User: What is the target, and where is the site? Here are the sequences.

Target: MKVEITESAQADLEHGADYYLGAGGLALANRFVDDFERCLGLVASHPEIGSRWVARSRRLPLRQFPYSVVYRIDPEFVLILAIAHHRRDPTDIEKGLPT

Starting nanobody: QVQLVESGGGSAQPGGSLRLSCAVSGSSFRYLFLGWFRQAPGKQRELVARILSNPEVENYADSVKGRFTISRDNGWNTVYLQSNSLKPEDSAVYYCNVDVLGAENPQLERYWGQGTQVTVSS

Advisor: The target is a RelE/ParE family toxin from a Xanthomonadales bacterium. The site spans a strand, Val3 to Ile5, and a helical surface where acidic Glu14, Asp18, Asp34 and Glu37 lie among hydrophobic residues such as Leu13, Leu21 and Val33. All structures and binding outcomes here are computed, not measured. Numbering is sequential along each chain, with no antibody scheme, and substitutions are always in the nanobody.

User: What does the first trial, Asn59Thr with Leu101Ser, do?

Advisor: In CDR2, Asn59 hydrogen-bonds to target Gln10 and the Ile5 backbone. In CDR3, Leu101 rests on target Ala17 and Leu21. The variant is expected to be a much weaker binder, so the starting design stays. No reliable pose emerges, perhaps because shorter side chains give up both anchors.

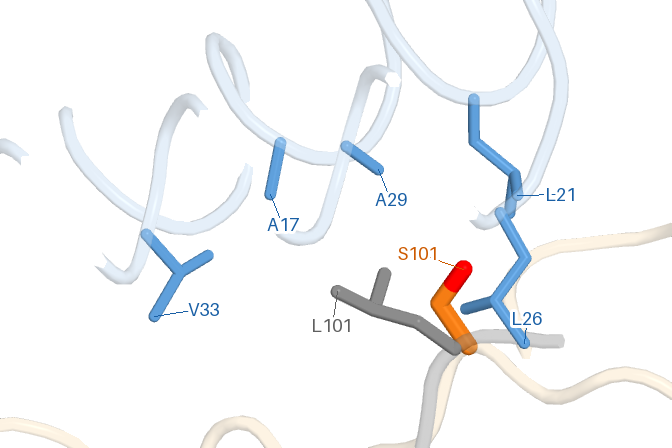
Leu101Ser overlaid on the earlier pose near target Ala17 and Leu21, with old side chains gray, new ones orange and target residues blue. Here and below, any dashes link polar atoms that lie close in one sampled model; the description keeps to bonds found in a majority of the models.

User: What about Val57Ala with Glu58Thr?

Advisor: In CDR2, Val57 contacts target Val3, Ile5 and Leu40, while Glu58 grazes the strand. A much stronger binder is expected, and this becomes the best design so far. Ala57 keeps Val3 and Ile5, and Thr58 forms backbone-to-backbone hydrogen bonds with both. Less bulk, and one less negative charge near target Glu4, may let the backbones pair.

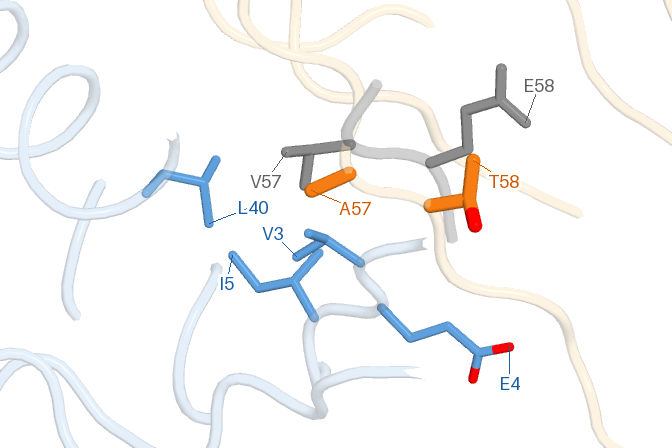
Val57Ala and Glu58Thr beside target Val3, Glu4, Ile5 and Leu40.

User: And Asp99Asn with Pro106Tyr, both in CDR3?

Advisor: Asp99 sits near the like-charged target Glu14, and Pro106 brushes target Leu21 and Gly22. Expected binding is about unchanged, so neither is kept. Asn99 hydrogen-bonds to Glu14 and Tyr106 lies against Leu21 and Gly25, but these plausible gains bring no clear benefit.

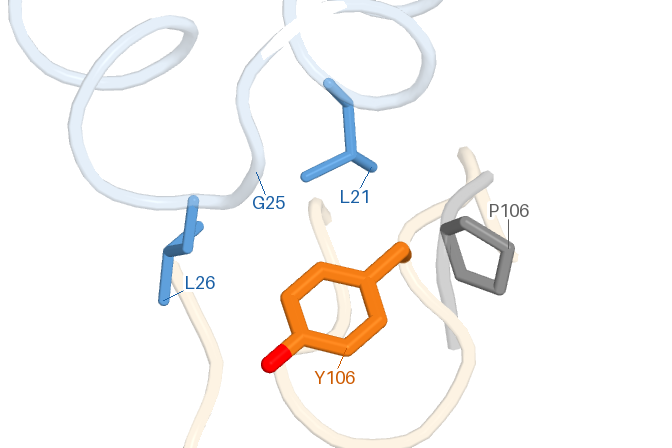
Pro106Tyr near target Leu21, Gly25 and Leu26.

User: How do Pro55Ala and Glu56Gly fare?

Advisor: In CDR2, Pro55 rests on target Leu40 and Gly41, and Glu56 hardly reaches target Val3. The pair is expected to make a stronger binder and is carried forward. Nanobody Ala55 and Asn54 now make backbone hydrogen bonds to target Glu37, which Leu52 also contacts. Replacing proline frees a backbone NH, and glycine may help the loop settle.

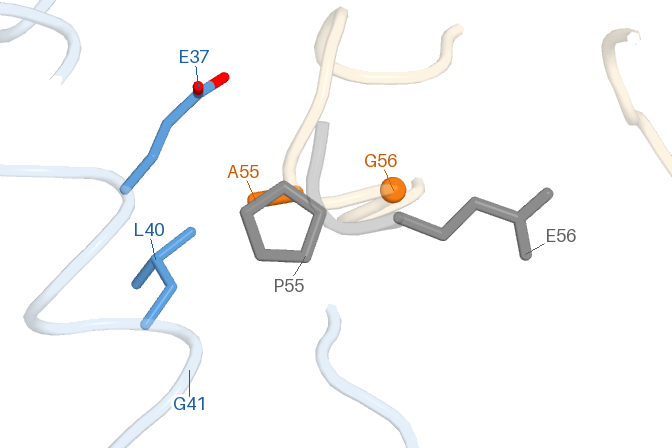
Pro55Ala and Glu56Gly near target Glu37, Leu40 and Gly41.

User: What happens with Ser53Lys and Ala57Ile?

Advisor: Ser53, in CDR2, skims target Glu37, and Ala57 sits on target Val3 and Ile5. This design is expected to be a far weaker binder and is dropped. Lys53 finds no lasting partner. Ile57 reaches Leu40, but nanobody Leu52 and Asn54 lose contacts with Glu37, suggesting that added bulk displaces the loop.

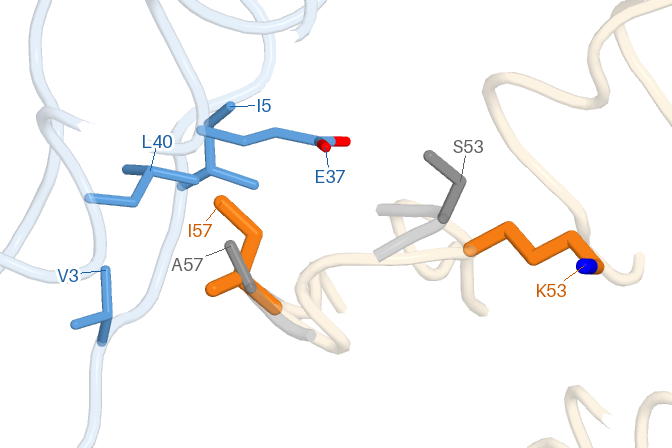
Ala57Ile and Ser53Lys with target Val3, Ile5, Glu37 and Leu40.

User: Suppose a trial combines Arg30Ser, Leu32His, Thr58Phe and Asp99Asn?

Advisor: In CDR1, Arg30 forms salt bridges with target Asp34 and Glu37, and Leu32 contacts target Leu13, Glu14 and Val33. Thr58 pairs with the strand, and Asp99 faces Glu14. The prediction is a much weaker binder, which is set aside. It has no dependable pose, possibly because several anchors change together.

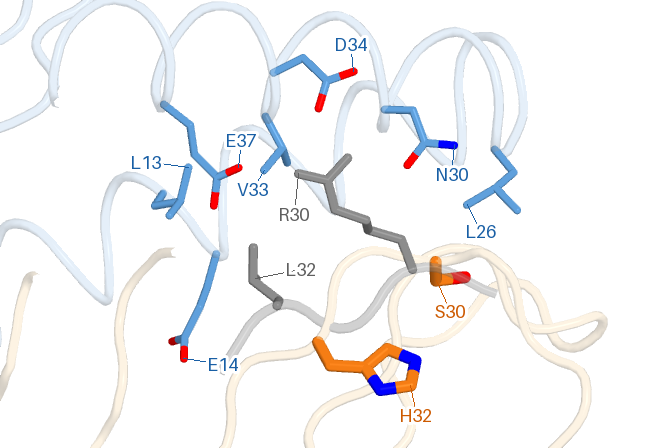
Arg30Ser and Leu32His overlaid on the earlier pose near target Leu13, Val33, Asp34 and Glu37.

User: How about Arg30Lys with Asn54Thr?

Advisor: Besides its salt bridges, Arg30 contacts target Asn30 and Val33, while Asn54 hydrogen-bonds to target Glu37. The result is expected to be a far weaker binder and is not kept. Thr54 preserves those bonds, but Lys30 holds only Asp34, and nanobody Leu101 leaves Ala17 and Leu21. Arginine's broad tip probably engages more partners than lysine can.

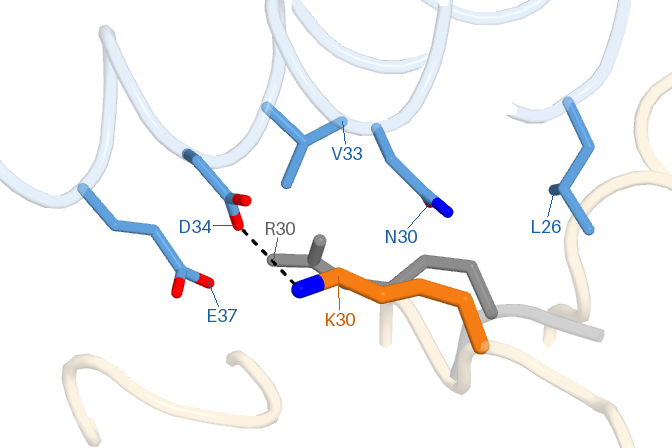
Arg30Lys beside target Asn30, Val33, Asp34 and Glu37.

User: What comes of Tyr31Leu, Ser53Val, Asp99Ser and Gln107Ser?

Advisor: Tyr31, in CDR1, has no steady contact. Ser53 grazes target Glu37, Asp99 faces target Glu14, and Gln107, in CDR3, brushes target Asp18 and Leu21. Together they are expected to give a stronger binder, now the best design so far. Ser99 hydrogen-bonds to Glu14, while the other three make little or no contact. Nanobody Arg110 takes over from Arg50 in bridging to Glu14, and Phe33 gains target Ile5. Relieving repulsion may help, though the earlier Asp99Asn pair did that without clear benefit.

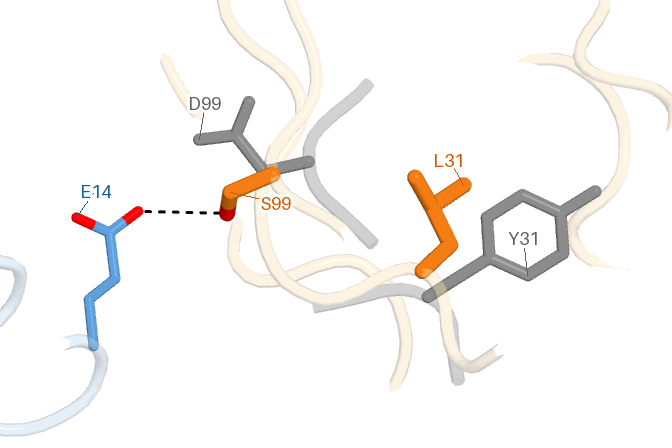
Asp99Ser and Tyr31Leu, shown with target Glu14.

User: And Ser28Trp, Phe33Asn, Thr58Phe and Ala103Val?

Advisor: Ser28 in CDR1 and Ala103 in CDR3 only skim target Leu26. Phe33, in CDR1, covers target Ile5, Gln10, Leu13 and Glu14, and Thr58 pairs with the strand. Expect a much weaker binder, so none is retained. The pose shifts, Asn33 merely grazes Glu14, and the others have no stable contact. Losing the ring and the strand pairing probably matters.

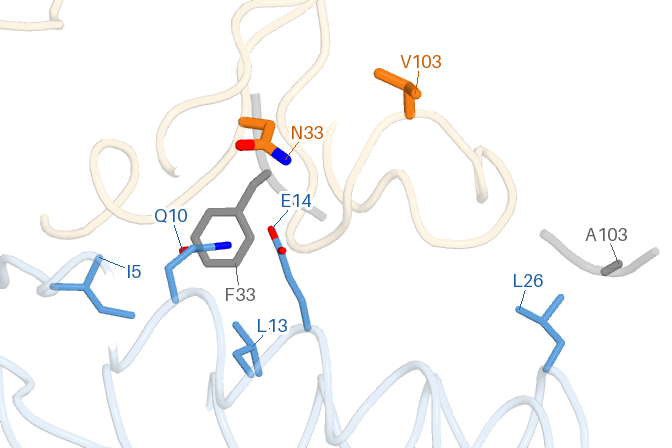
Phe33Asn and Ala103Val with target Ile5, Gln10, Leu13, Glu14 and Leu26.

User: What do Ser99Lys and Leu108Phe do?

Advisor: Ser99 hydrogen-bonds to target Glu14. Leu108, in CDR3, lies on Glu14 and Asp18, and its backbone bonds to Asp18. The variant is expected to be a far weaker binder and is discarded. Lys99 gains a salt bridge to Glu14, but Phe108 trades Asp18 for Ala17, which nanobody Leu101 loses. The larger side chains may crowd this patch.

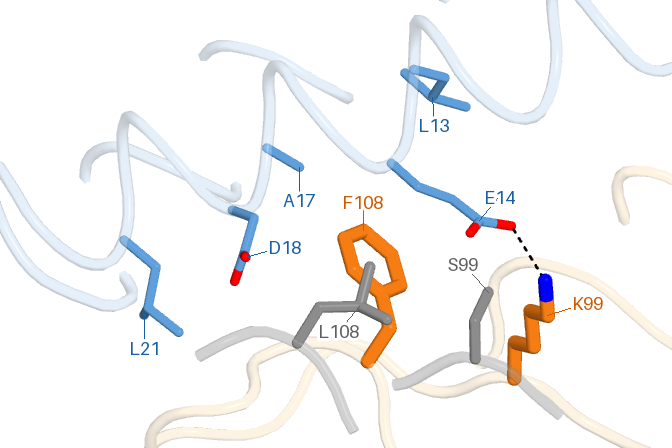
Leu108Phe and Ser99Lys near target Glu14, Ala17 and Asp18.

User: What about Arg30Val with Phe33His?

Advisor: Arg30 bridges target Asp34 and Glu37, and Phe33 spans target Ile5, Gln10, Leu13 and Glu14. A much weaker binder is expected, leaving the best design so far in place. Val30 touches Leu26 and Asn30 but cannot form salt bridges. His33 hydrogen-bonds to Glu14 yet loses Ile5 and Leu13, apparently a poor exchange.

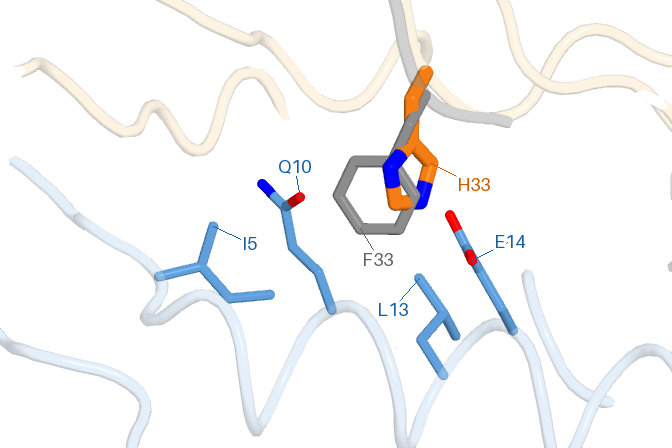
Phe33His beside target Ile5, Gln10, Leu13 and Glu14.

User: How does Arg50Tyr with Pro106Gly compare?

Advisor: Arg50, in CDR2, hydrogen-bonds to target Gln10, and Pro106 now has a backbone bond with target Gly22. The variant is expected to bind about equally well and is not adopted. Tyr50 keeps Gln10 and adds hydrogen bonds to the target backbone from Ile5 to Glu7, while Gly106 loses the Gly22 bond. Gain and loss may cancel.

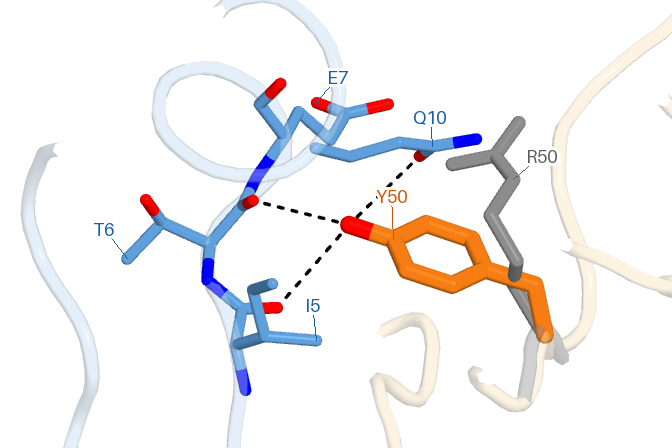
Arg50Tyr beside target Ile5, Thr6, Glu7 and Gln10.

User: And Leu101Phe with Ala103Thr?

Advisor: Leu101 rests on target Ala17 and Leu21, and Ala103 brushes target Leu26. This is expected to be a weaker binder, so it is passed over. Phe101 swaps Leu21 for Leu26, Ala29 and Val33, Thr103 holds nothing steadily, and nanobody Asn54 loses contacts with Glu37. The ring may shift how the nanobody sits.

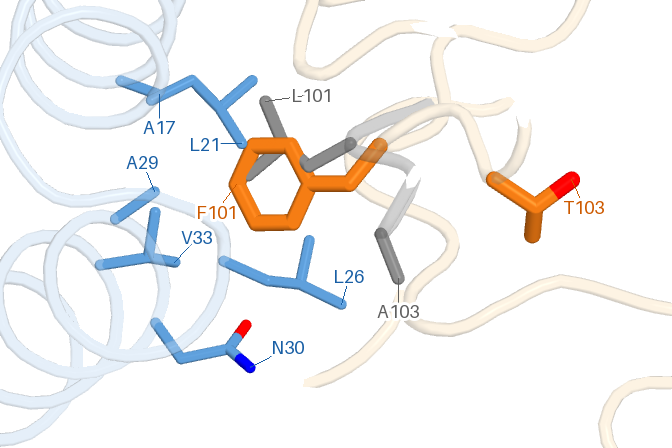
Leu101Phe and Ala103Thr near target Ala17, Leu21, Leu26, Ala29 and Val33.

User: What follows from Leu32Gly and Phe33Asp?

Advisor: Leu32 contacts target Glu14 and Val33, and Phe33 covers the neighboring patch around target Leu13. The pair is expected to yield a far weaker binder and is dropped. Gly32 has no lasting contact, and Asp33 keeps Gln10 but puts negative charge beside Glu14. Lost packing and repulsion probably both contribute.

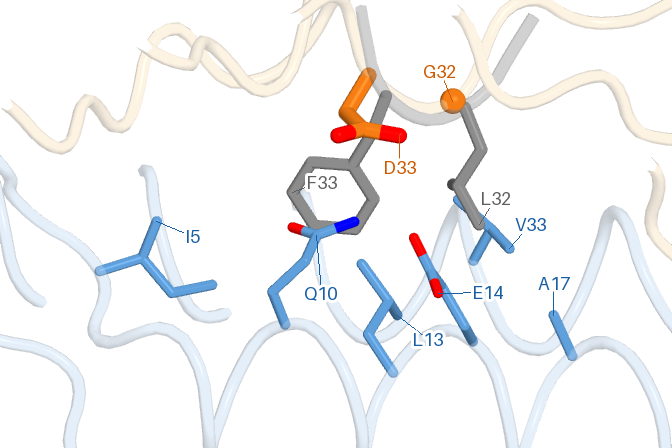
Phe33Asp and Leu32Gly near target Gln10, Leu13, Glu14 and Val33.

User: What about Arg30Lys, Leu32Pro, Ala55Val and Leu108Ile?

Advisor: On the target, Arg30 bridges Asp34 and Glu37, Leu32 contacts Glu14 and Val33, Ala55 touches Glu37, and Leu108 holds Glu14 and Asp18. Again a much weaker binder is expected, and nothing carries forward. Val55 adds Leu40, but Lys30 keeps only Asp34, and Pro32 and Ile108 largely disengage. Those losses likely outweigh the gain.

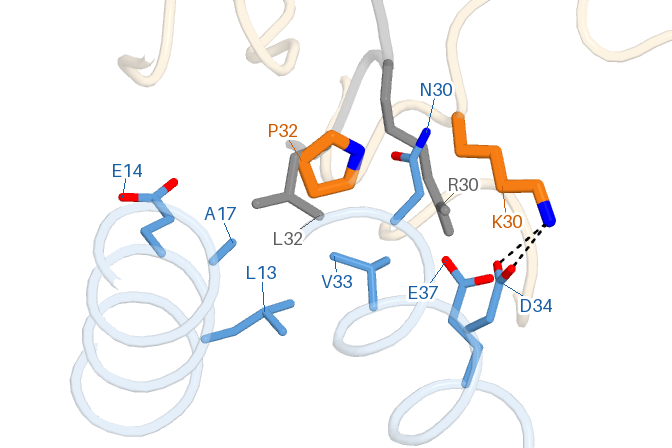
Arg30Lys and Leu32Pro near target Glu14, Val33, Asp34 and Glu37.

User: And Ala55Tyr, Thr58Arg, Asn105Gln and Leu108Gly?

Advisor: Ala55 touches target Glu37, Thr58 pairs with the strand, Asn105 in CDR3 grazes target Leu21, and Leu108 holds target Glu14 and Asp18. The combination is expected to be a weaker binder and is not kept. Tyr55 adds Val3, Leu40 and Gly41, but Arg58 loses the pairing, and Gln105 and Gly108 contribute little contact. Tyrosine's wider reach seems insufficient to compensate.

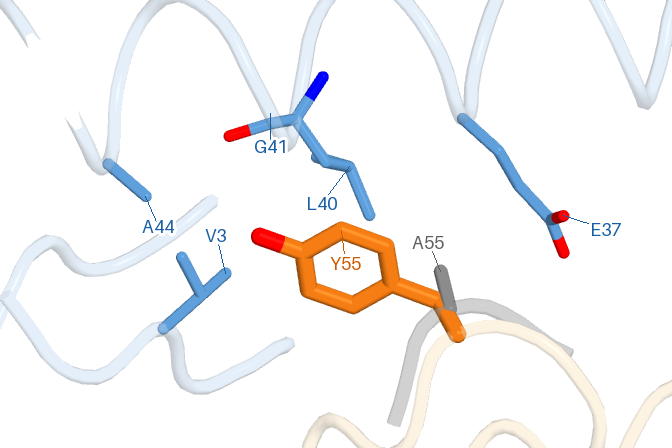
Ala55Tyr beside target Val3, Glu37, Leu40 and Gly41.

User: Which design is best overall?

Advisor: It carries Tyr31Leu, Ser53Val, Pro55Ala, Glu56Gly, Val57Ala, Glu58Thr, Asp99Ser and Gln107Ser. It is expected to be a much stronger binder than the starting nanobody, and its interface is predicted with confidence.

Final nanobody: QVQLVESGGGSAQPGGSLRLSCAVSGSSFRLLFLGWFRQAPGKQRELVARILVNAGATNYADSVKGRFTISRDNGWNTVYLQSNSLKPEDSAVYYCNVSVLGAENPSLERYWGQGTQVTVSS

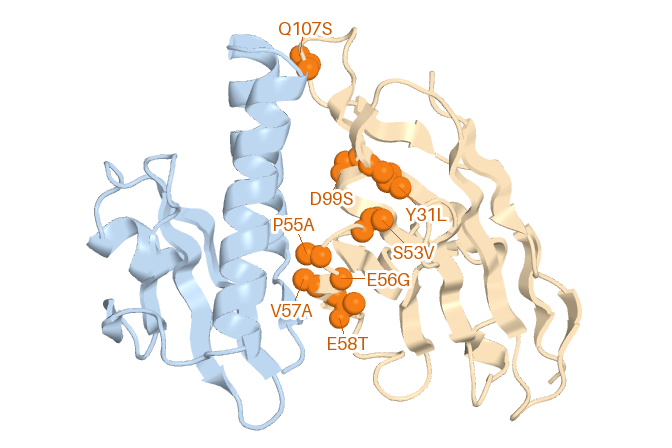
The final complex, with the target pale blue, the nanobody pale orange and side chains that differ from the start as orange spheres.

User: What does this target want from a binder?

Advisor: Every trial combines substitutions, so individual roles are inferred. In CDR1, the predictions favor Arg30 for target Asp34 and Glu37, and hydrophobic Leu32 and Phe33 over target Leu13, Glu14 and Val33. In CDR2, they favor Ala55 and Gly56, with the loop settled against target Glu37, and compact Ala57 and Thr58 where the backbone pairs with the target strand. Arginine or tyrosine at position 50 can engage target Gln10. In CDR3, they favor small, neutral Ser99 and positive Arg110 by target Glu14, Leu101 on target Ala17 and Leu21, and Leu108 against target Asp18.

They disfavor replacing Arg30, even with lysine, polar residues at 32 or 33, bulk at 57 or 58, and reshaping either CDR3 leucine. Extra contacts seldom appear to repay the loss of these anchors.